# Reshaping a minibinder along the edge of an epimerase sheet

The starting design was a 63-residue minibinder that lay against dTDP-4-dehydrorhamnose 3,5-epimerase from a Marinimicrobia bacterium. All structures and changes in binding described here were computed; none was measured.

Target sequence: MELKQIDGGIHIDERGTVSFVNDFQFDQVKRFYTVRNHRSPFIRAWHGHKKEGKYVTVVNGSAIIGAIKIENWDNPSENKDISKFVLSSTKPSILSIPSGYANGMMTLEKDTIIMVFSTSSLEESLKDDIRFDSKQWDIWEIKEK

Starting design: GPLTMAEIAQRRRDKIQERLGEEVPVTAEMLDPEGYAYVLTVEVVGDLADALAVFFRVRAELD

Computed backbone of the complex, before any changes:
């Protein structure tokens, strides 16, 4: 697994729409969940995992997903490889986040639903949850122009 | 008094959790104490496609 956003598409006809990502395979998924915040914008960051990988998609609305490769778990300021992705249900995609990264999510629209597929069981994930302050890597500003 | 949007969402989440739990392993995880938001986690036993089918069927039943 490598850090990568894989784009899909939308098919529309008189019956409705089908959103898809076909150039993709899940691998070793042990659990999945959805995230919906009561308000937006809202930030959930940073969650570091030494063993857990995640596949992330937005099934409704839009979100910013941050990912940072952690080279030094004991000194957060040494980690500089920050990536920022915009995911939207209007352009379906899957973001793969490998183990050894910290992730963060900011929902942008009311009723945004993020769906996450994880390579760890819940029990494994709870033992592998290293938290950093959301402002440690402050990618969350939205520029209005 | 009337329910807030958060309380309405919580009650729906609780109902979905109860119904899903009849068919697949489901737990709630508190994501943010300040928001008291919960995430329903489905543990995949066997095939992911089967767990997803249950998940979407149950949510459609409760819509």
């Amino acid at each position: 697994m490598e850090l990568k956003q894989i784009d899909g598409g939308i098919h529309i006809d008189e019956r409705g729409t089908v959103s898809f990502v076909n150039d993709f395979q899940f691998d070793q998924v042990k659990r999945f969940y959805t995230v919906r915040n009561h308000r937006s914008p809202f930030i959930r960051a940073w969650h570091g995992h030494k063993k857990e990988g995640k596949y992330v998609t937005v099934v409704n609305g839009s979100a910013i997903i941050g990912a940072i490769k952690i080279e030094n778990w004991d000194n957060p300021s040494e980690n500089k490889d920050i990536s920022k992705f915009v995911l939207s249900s209007t352009k379906p995609s899957i973001l793969s986040i490998p183990s050894g990264y910290a992730n963060g999510m900011m929902t942008l629209e009311k009723d945004t639903i993020i769906m996450v597929f994880s390579t760890s069981s819940l029990e494994e994930s709870l033992k592998d949850d290293i938290r950093f302050d959301s402002k440690q890597w402050d990618i969350w500003e939205i520029k209005e122009k | 008094g009337p329910l807030t949007m958060a309380e309405i969402a919580q009650r729906r989440r609780d109902k979905i959790q109860e119904r899903l739990g009849e068919e697949v392993p489901v737990t709630a995880e508190m994501l943010d104490p300040e928001g008291y938001a919960y995430v329903l986690t489905v543990e995949v036993v066997g095939d992911l496609a089967d767990a997803l089918a249950v998940f979407f069927r149950v949510r459609a039943e409760l819509d």

The binder's second strand paired with the target's sheet, with backbone hydrogen bonds from Val42 to target Phe32 and from Val44 to target Lys30. Its second helix laid Leu48, Ala51, Leu52, Phe55 and Phe56 over a hydrophobic face formed by target Phe26, Val29, Phe32, Met115 and Phe117.

Each design was compared with the template, meaning the best design up to that point.

## The binder's loops

Changing Tyr36 to Asp was predicted to impair binding severely. The tyrosine had only grazed target His38, yet the variant could not be placed reliably on the target, a result that so light a contact does not explain.

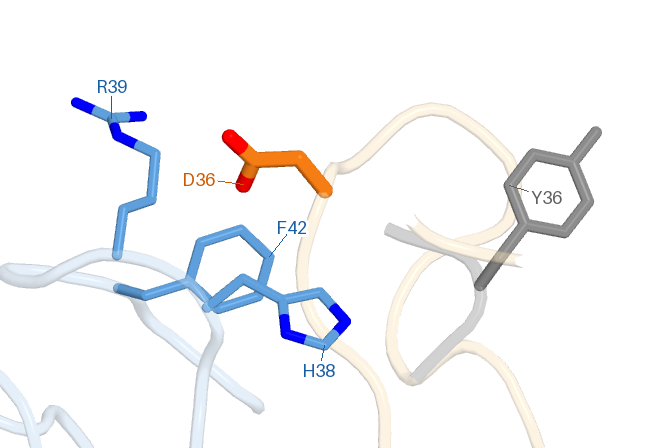
Tyr36 to Asp overlaid on the template's pose near target His38, Arg39 and Phe42, with the old side chain gray, the new one orange and target residues blue. Only one of the repeated predictions is pictured each time, with dashes for its possible hydrogen bonds; the text follows the consensus of the predictions, so the two can differ.

Leu3 to Phe, near the binder's N-terminus, was also far inferior by the score. Leu3 had no lasting contact with the target, so no obvious interaction accounts for the uncertain pose that followed.

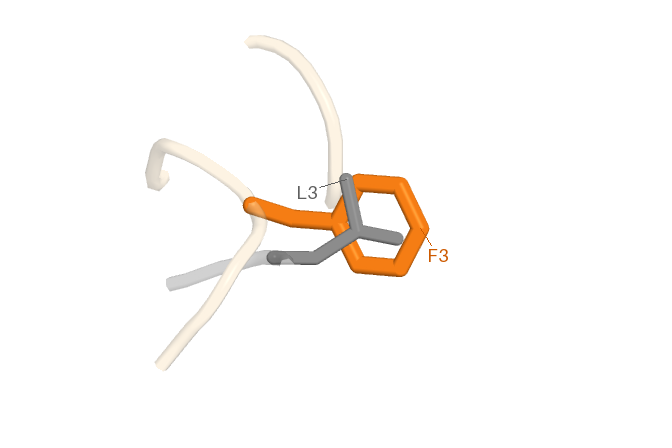
Leu3 to Phe overlaid on the template's pose, with no target residue close enough to draw.

## The paired strand and the hydrophobic face

The next design combined Thr41 to Phe, Val42 to Glu, Leu48 to Trp and Ala51 to Leu, and the modelled interaction got much weaker. Thr41 had touched target Arg31, and the other three had met target Phe32. Added bulk and a charge beside that ring may have disrupted the fit, as no dependable pose emerged.

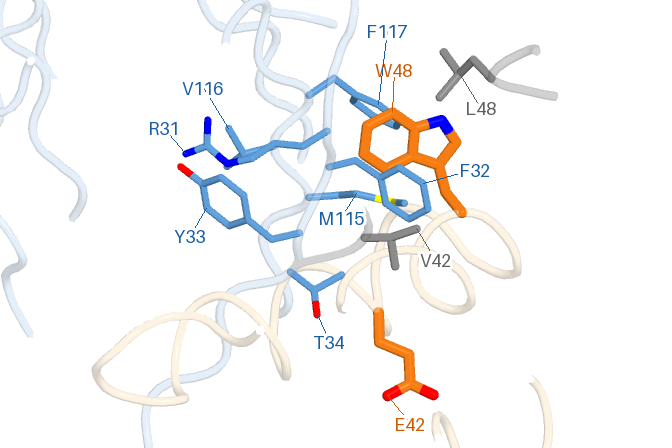
Leu48 to Trp and Val42 to Glu overlaid on the template's pose, near target Phe32, Met115 and Phe117.

Leu48 to Phe alone was predicted to be very harmful. The leucine had nestled among target Phe26, Val29, Phe32 and Phe117, whereas the variant found no convincing placement. This pocket probably suits a branched aliphatic side chain better than a larger, rigid ring.

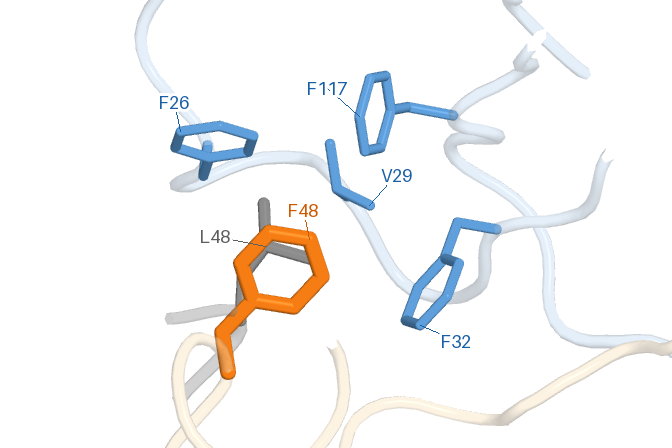
Leu48 to Phe among target Phe26, Val29, Phe32 and Phe117.

With Thr41 to Phe alone, the modelled interaction again became far weaker. Threonine had rested against target Arg31, and replacing it left the pose unresolved. Small beta-branched residues favor strands, and a ring may have been too large here.

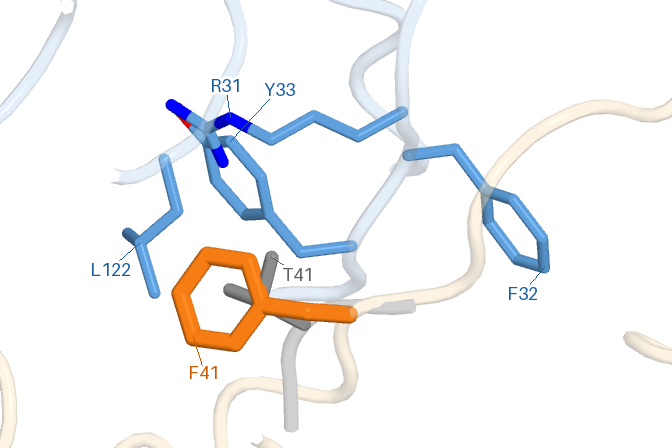
Thr41 to Phe beside target Arg31, Phe32, Tyr33 and Leu122.

## The first strand and its surroundings

Met30 to Ile, in the binder's first strand, was predicted to improve binding greatly. Neither residue touched the target consistently, but binder Leu31 now reached target Phe42, while binder Tyr36 gained a backbone hydrogen bond with target His38 and leaned against Arg39. Isoleucine may have steadied the strand and the loop after it. This design became the template.

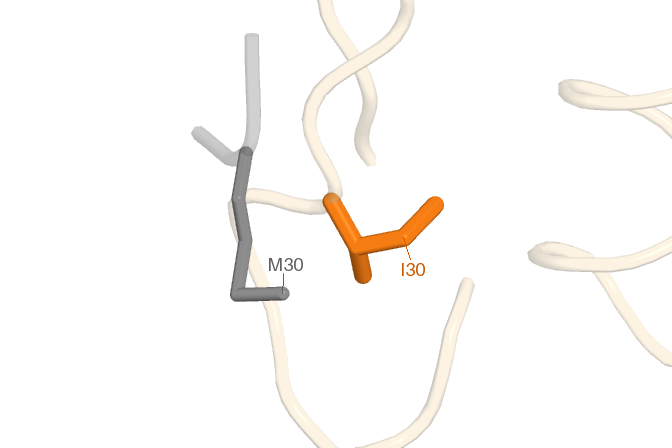
Met30 to Ile, with the old binder overlaid on the new pose and no target residue close enough to draw.

## Around target Arg36 and Phe32

A design carrying Ala37 to Asp, Leu52 to Phe, Arg59 to Ala and Asp63 to Trp was far inferior by the score. Ala37 had fitted against target Asn37 and Phe42, Leu52 against Phe32 and Phe117, and Arg59 against Ile113, while Asp63 had formed a salt bridge with target Arg36. No reliable pose remained, and the blame could not be apportioned.

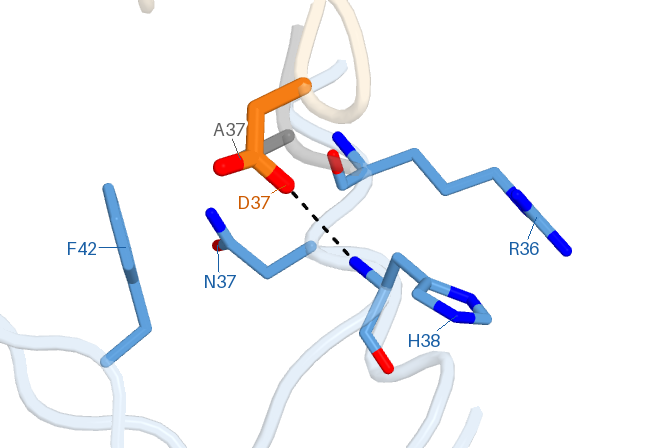
Ala37 to Asp near target Arg36, Asn37, His38 and Phe42.

Together, Gly1 to Arg, Arg12 to His, Ile16 to Glu and Ala51 to Leu were predicted to be highly harmful. Gly1 and Ile16 had made no regular target contacts, Arg12 had sat near the like charge of target Arg36, and Ala51 had touched target Phe32. Crowding at that ring is one possible reason the pose became uncertain.

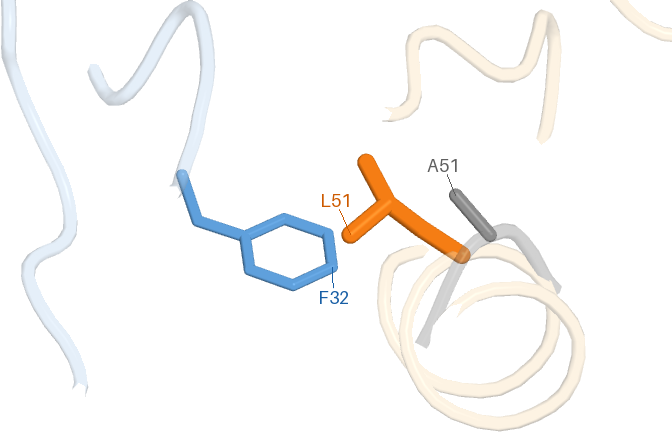
Ala51 to Leu beside target Phe32.

Val42 to Arg weakened the modelled interaction sharply. Valine had met target Phe32 through both backbone and side chain, and the variant had no trustworthy placement. Arginine, long and charged, was probably a poor match for a tight hydrophobic site.

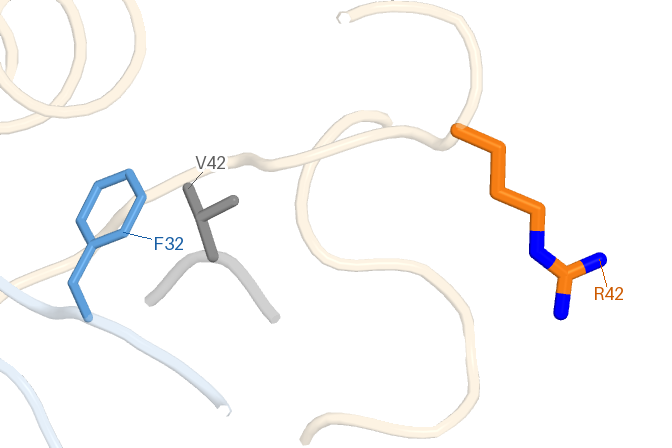
Val42 to Arg overlaid on the template's pose beside target Phe32.

Pairing Leu3 to Phe with Arg12 to Met made the modelled interaction much stronger. Neither new residue held a target contact, but a positive charge near target Arg36 was gone. Binder Met5 now reached that arginine and binder Leu52 reached target Met115, although Val44 and Ala51 drew away from target Phe32. Relief of repulsion is a plausible explanation, but Met12 was never tested alone. Both substitutions entered the template.

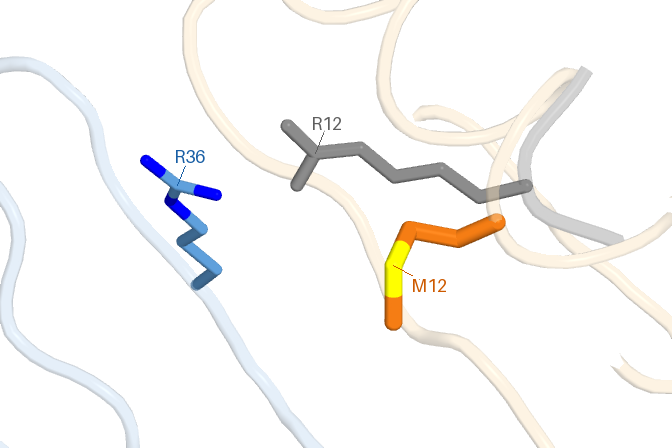
Arg12 to Met near target Arg36.

## The rim of the interface

Met5 to Leu with Glu43 to Phe was predicted to impair binding heavily. Met5 had lain against target Arg36 and His38, which the shorter leucine no longer reached. Glu43 had touched target Ser121 and hydrogen-bonded to the backbone of Leu122; phenylalanine, whose ring cannot replace that bond, merely brushed target Lys30 and Arg31. Either loss could have mattered.

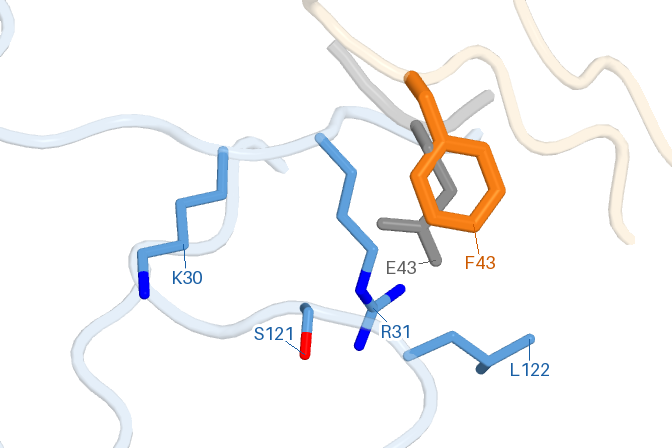
Glu43 to Phe near target Lys30, Arg31, Ser121 and Leu122.

Asp63 to Glu, at the binder's C-terminus, was predicted to be harmless, with no clear gain. Both acids made only marginal contact with target Arg36, and the template kept aspartate.

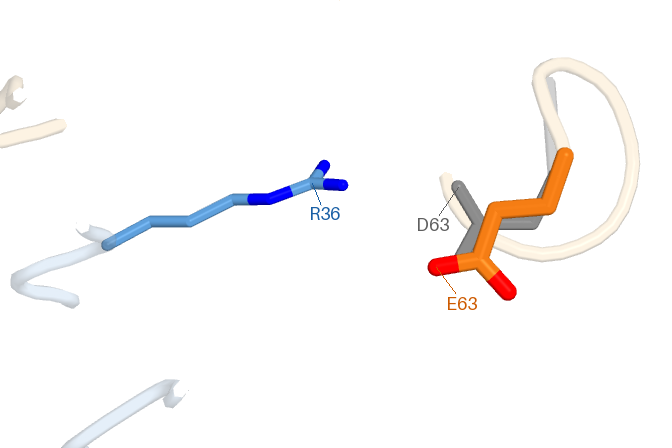
Asp63 to Glu near target Arg36.

The combination of Glu23 to Asp, Tyr36 to Asp, Thr41 to Val and Arg57 to Glu was superior by the score. Asp36 kept the backbone bond to target His38 and traded tyrosine's hydrogen bond with target Arg39 for a salt bridge. Val41 touched target Tyr33, as threonine had in this template, while positions 23 and 57 stayed off the interface. Binder Leu52 and Phe56 also gained contacts with target Val18 and Ile12, respectively.

All four substitutions were carried forward, and none can take sole credit. Asp36 had fared badly in the starting design, so its value may depend on the loop already being seated against the target.

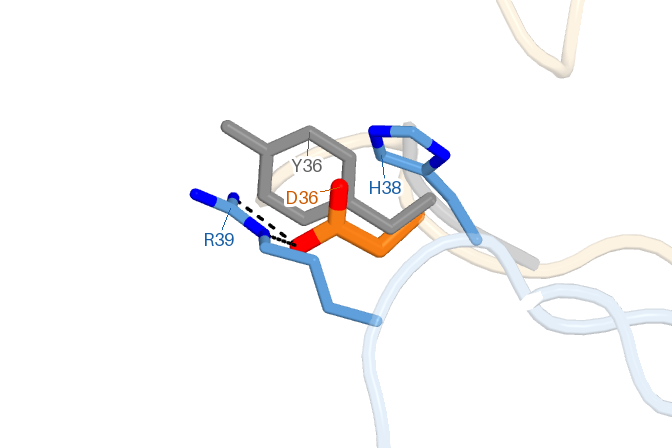
Tyr36 to Asp beside target His38 and Arg39.

Leu31 to Gln, in a binder loop, was predicted to be harmful. Leucine had rested against target Phe42 and Arg44; glutamine kept the first contact and hydrogen-bonded to the arginine. The new bond apparently did not repay the lost hydrophobic surface, and the second helix also lost touch with target Val18 and Ile12.

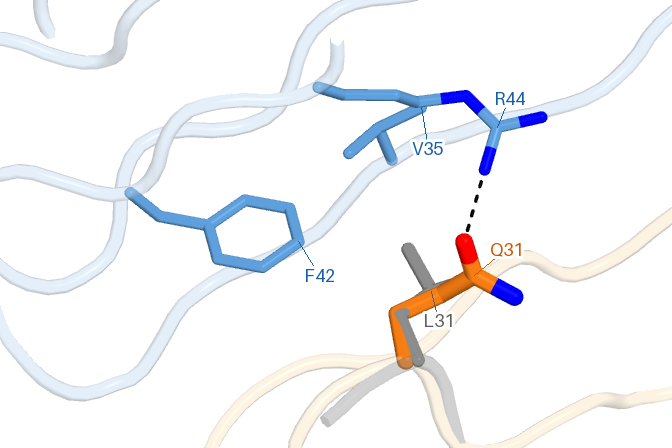
Leu31 to Gln near target Val35, Phe42 and Arg44.

## Along the strand pairing

Val42 to Phe with Ala51 to Val proved far inferior by the score. Val42 had sat against target Phe32, with Ala51 just skimming it, and enlarging both left no credible pose. Since Glu, Arg and Phe at position 42 all appeared in poorly scoring designs, size may matter there as well as charge.

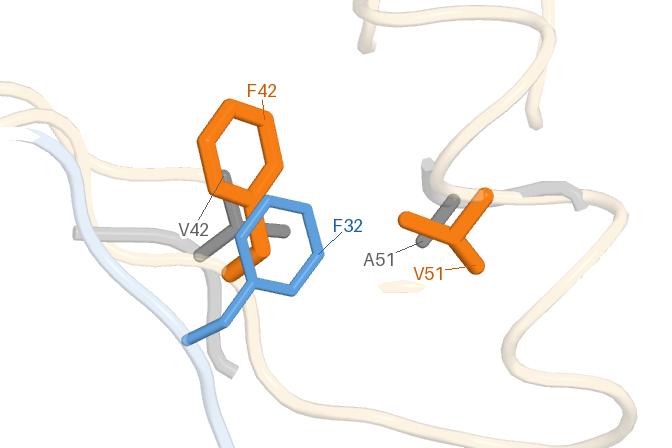
Val42 to Phe and Ala51 to Val beside target Phe32.

The modelled interaction got much weaker with Val39 to Trp. Valine had touched target Tyr33 and Val35, whereas tryptophan kept Tyr33 and exchanged Val35 for Leu122. The second helix again lost target Val18 and Ile12, suggesting that the large ring shifted the binder.

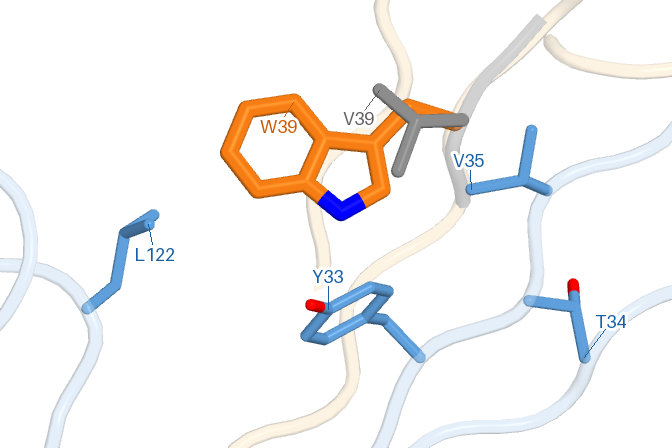
Val39 to Trp among target Tyr33, Thr34, Val35 and Leu122.

Thr27 to Gln with Tyr38 to Trp was predicted to impair binding. Gln27 only grazed target Leu122, as threonine had, and Trp38 preserved tyrosine's backbone bond and side-chain contact with target Arg36. The clearest difference was distant, in the loss of those same helix contacts with Val18 and Ile12.

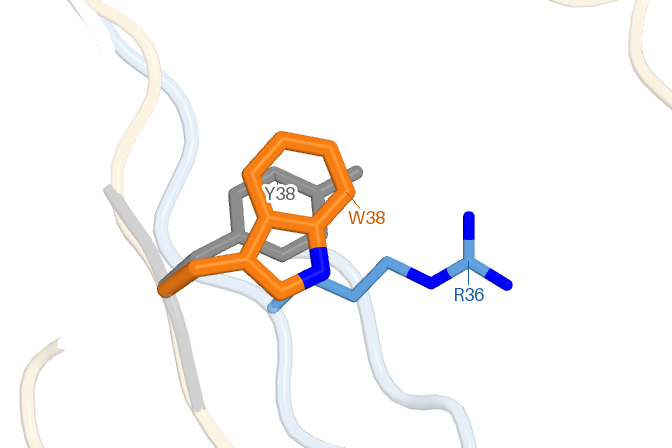
Tyr38 to Trp beside target Arg36.

A design with Asp36 to Glu, Leu40 to Val, Ala51 to Asp and Leu52 to Met was predicted to be very harmful. Glu36 lost both the bond to target His38 and the salt bridge with Arg39, and Val40 lost the backbone bond to target Thr34. Asp51 put a charge against target Phe32, while Met52 no longer reached target Val18. Any of these could have contributed.

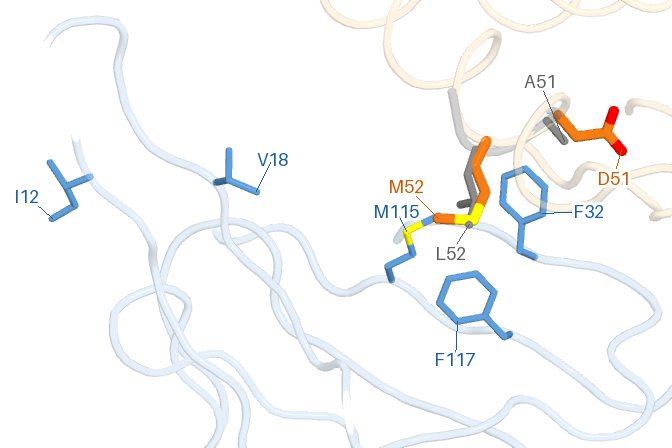
Leu52 to Met and Ala51 to Asp near target Ile12, Val18, Phe32, Met115 and Phe117.

## What this target wants from a binder

The best design carried Leu3 to Phe, Arg12 to Met, Glu23 to Asp, Met30 to Ile, Tyr36 to Asp, Thr41 to Val and Arg57 to Glu. Its interface was modelled with confidence, and its predicted binding was far stronger than that of the starting design.

Final design: GPFTMAEIAQRMRDKIQERLGEDVPVTAEILDPEGDAYVLVVEVVGDLADALAVFFEVRAELD

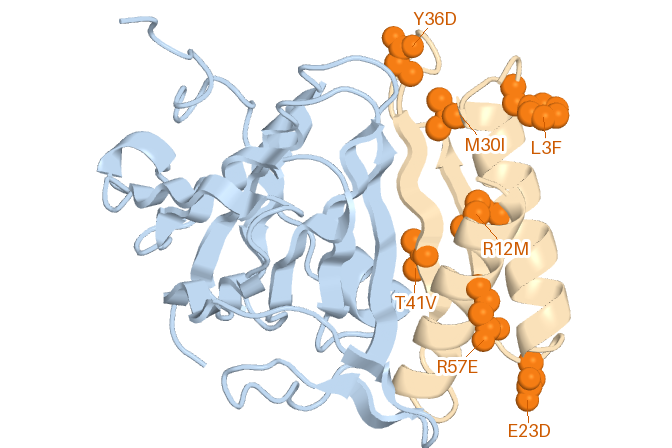
The final complex, with the target pale blue, the binder pale orange and side chains that differ from the start shown as orange spheres.

The predictions favor an extended backbone pairing, from binder positions 36, 38, 40, 42 and 44 to target His38, Arg36, Thr34, Phe32 and Lys30, with compact, beta-branched side chains at 39, 41 and 42. Over the target's hydrophobic face, they favor retaining Leu48, Leu52, Phe55 and Phe56, with a small Ala51 beside target Phe32.

At the rim, the preferred design had hydrophobic Leu31 against target Phe42, Met5 reaching target Arg36, Glu43 bonding to the backbone of target Leu122, and acidic Glu34 and Asp36 facing target Arg39. Behind the interface, isoleucine was favored over methionine at binder position 30.

The predictions argue against aromatic rings at binder positions 39, 41 and 48, large or charged side chains at 42, and, more tentatively, a positive charge at 12 near target Arg36.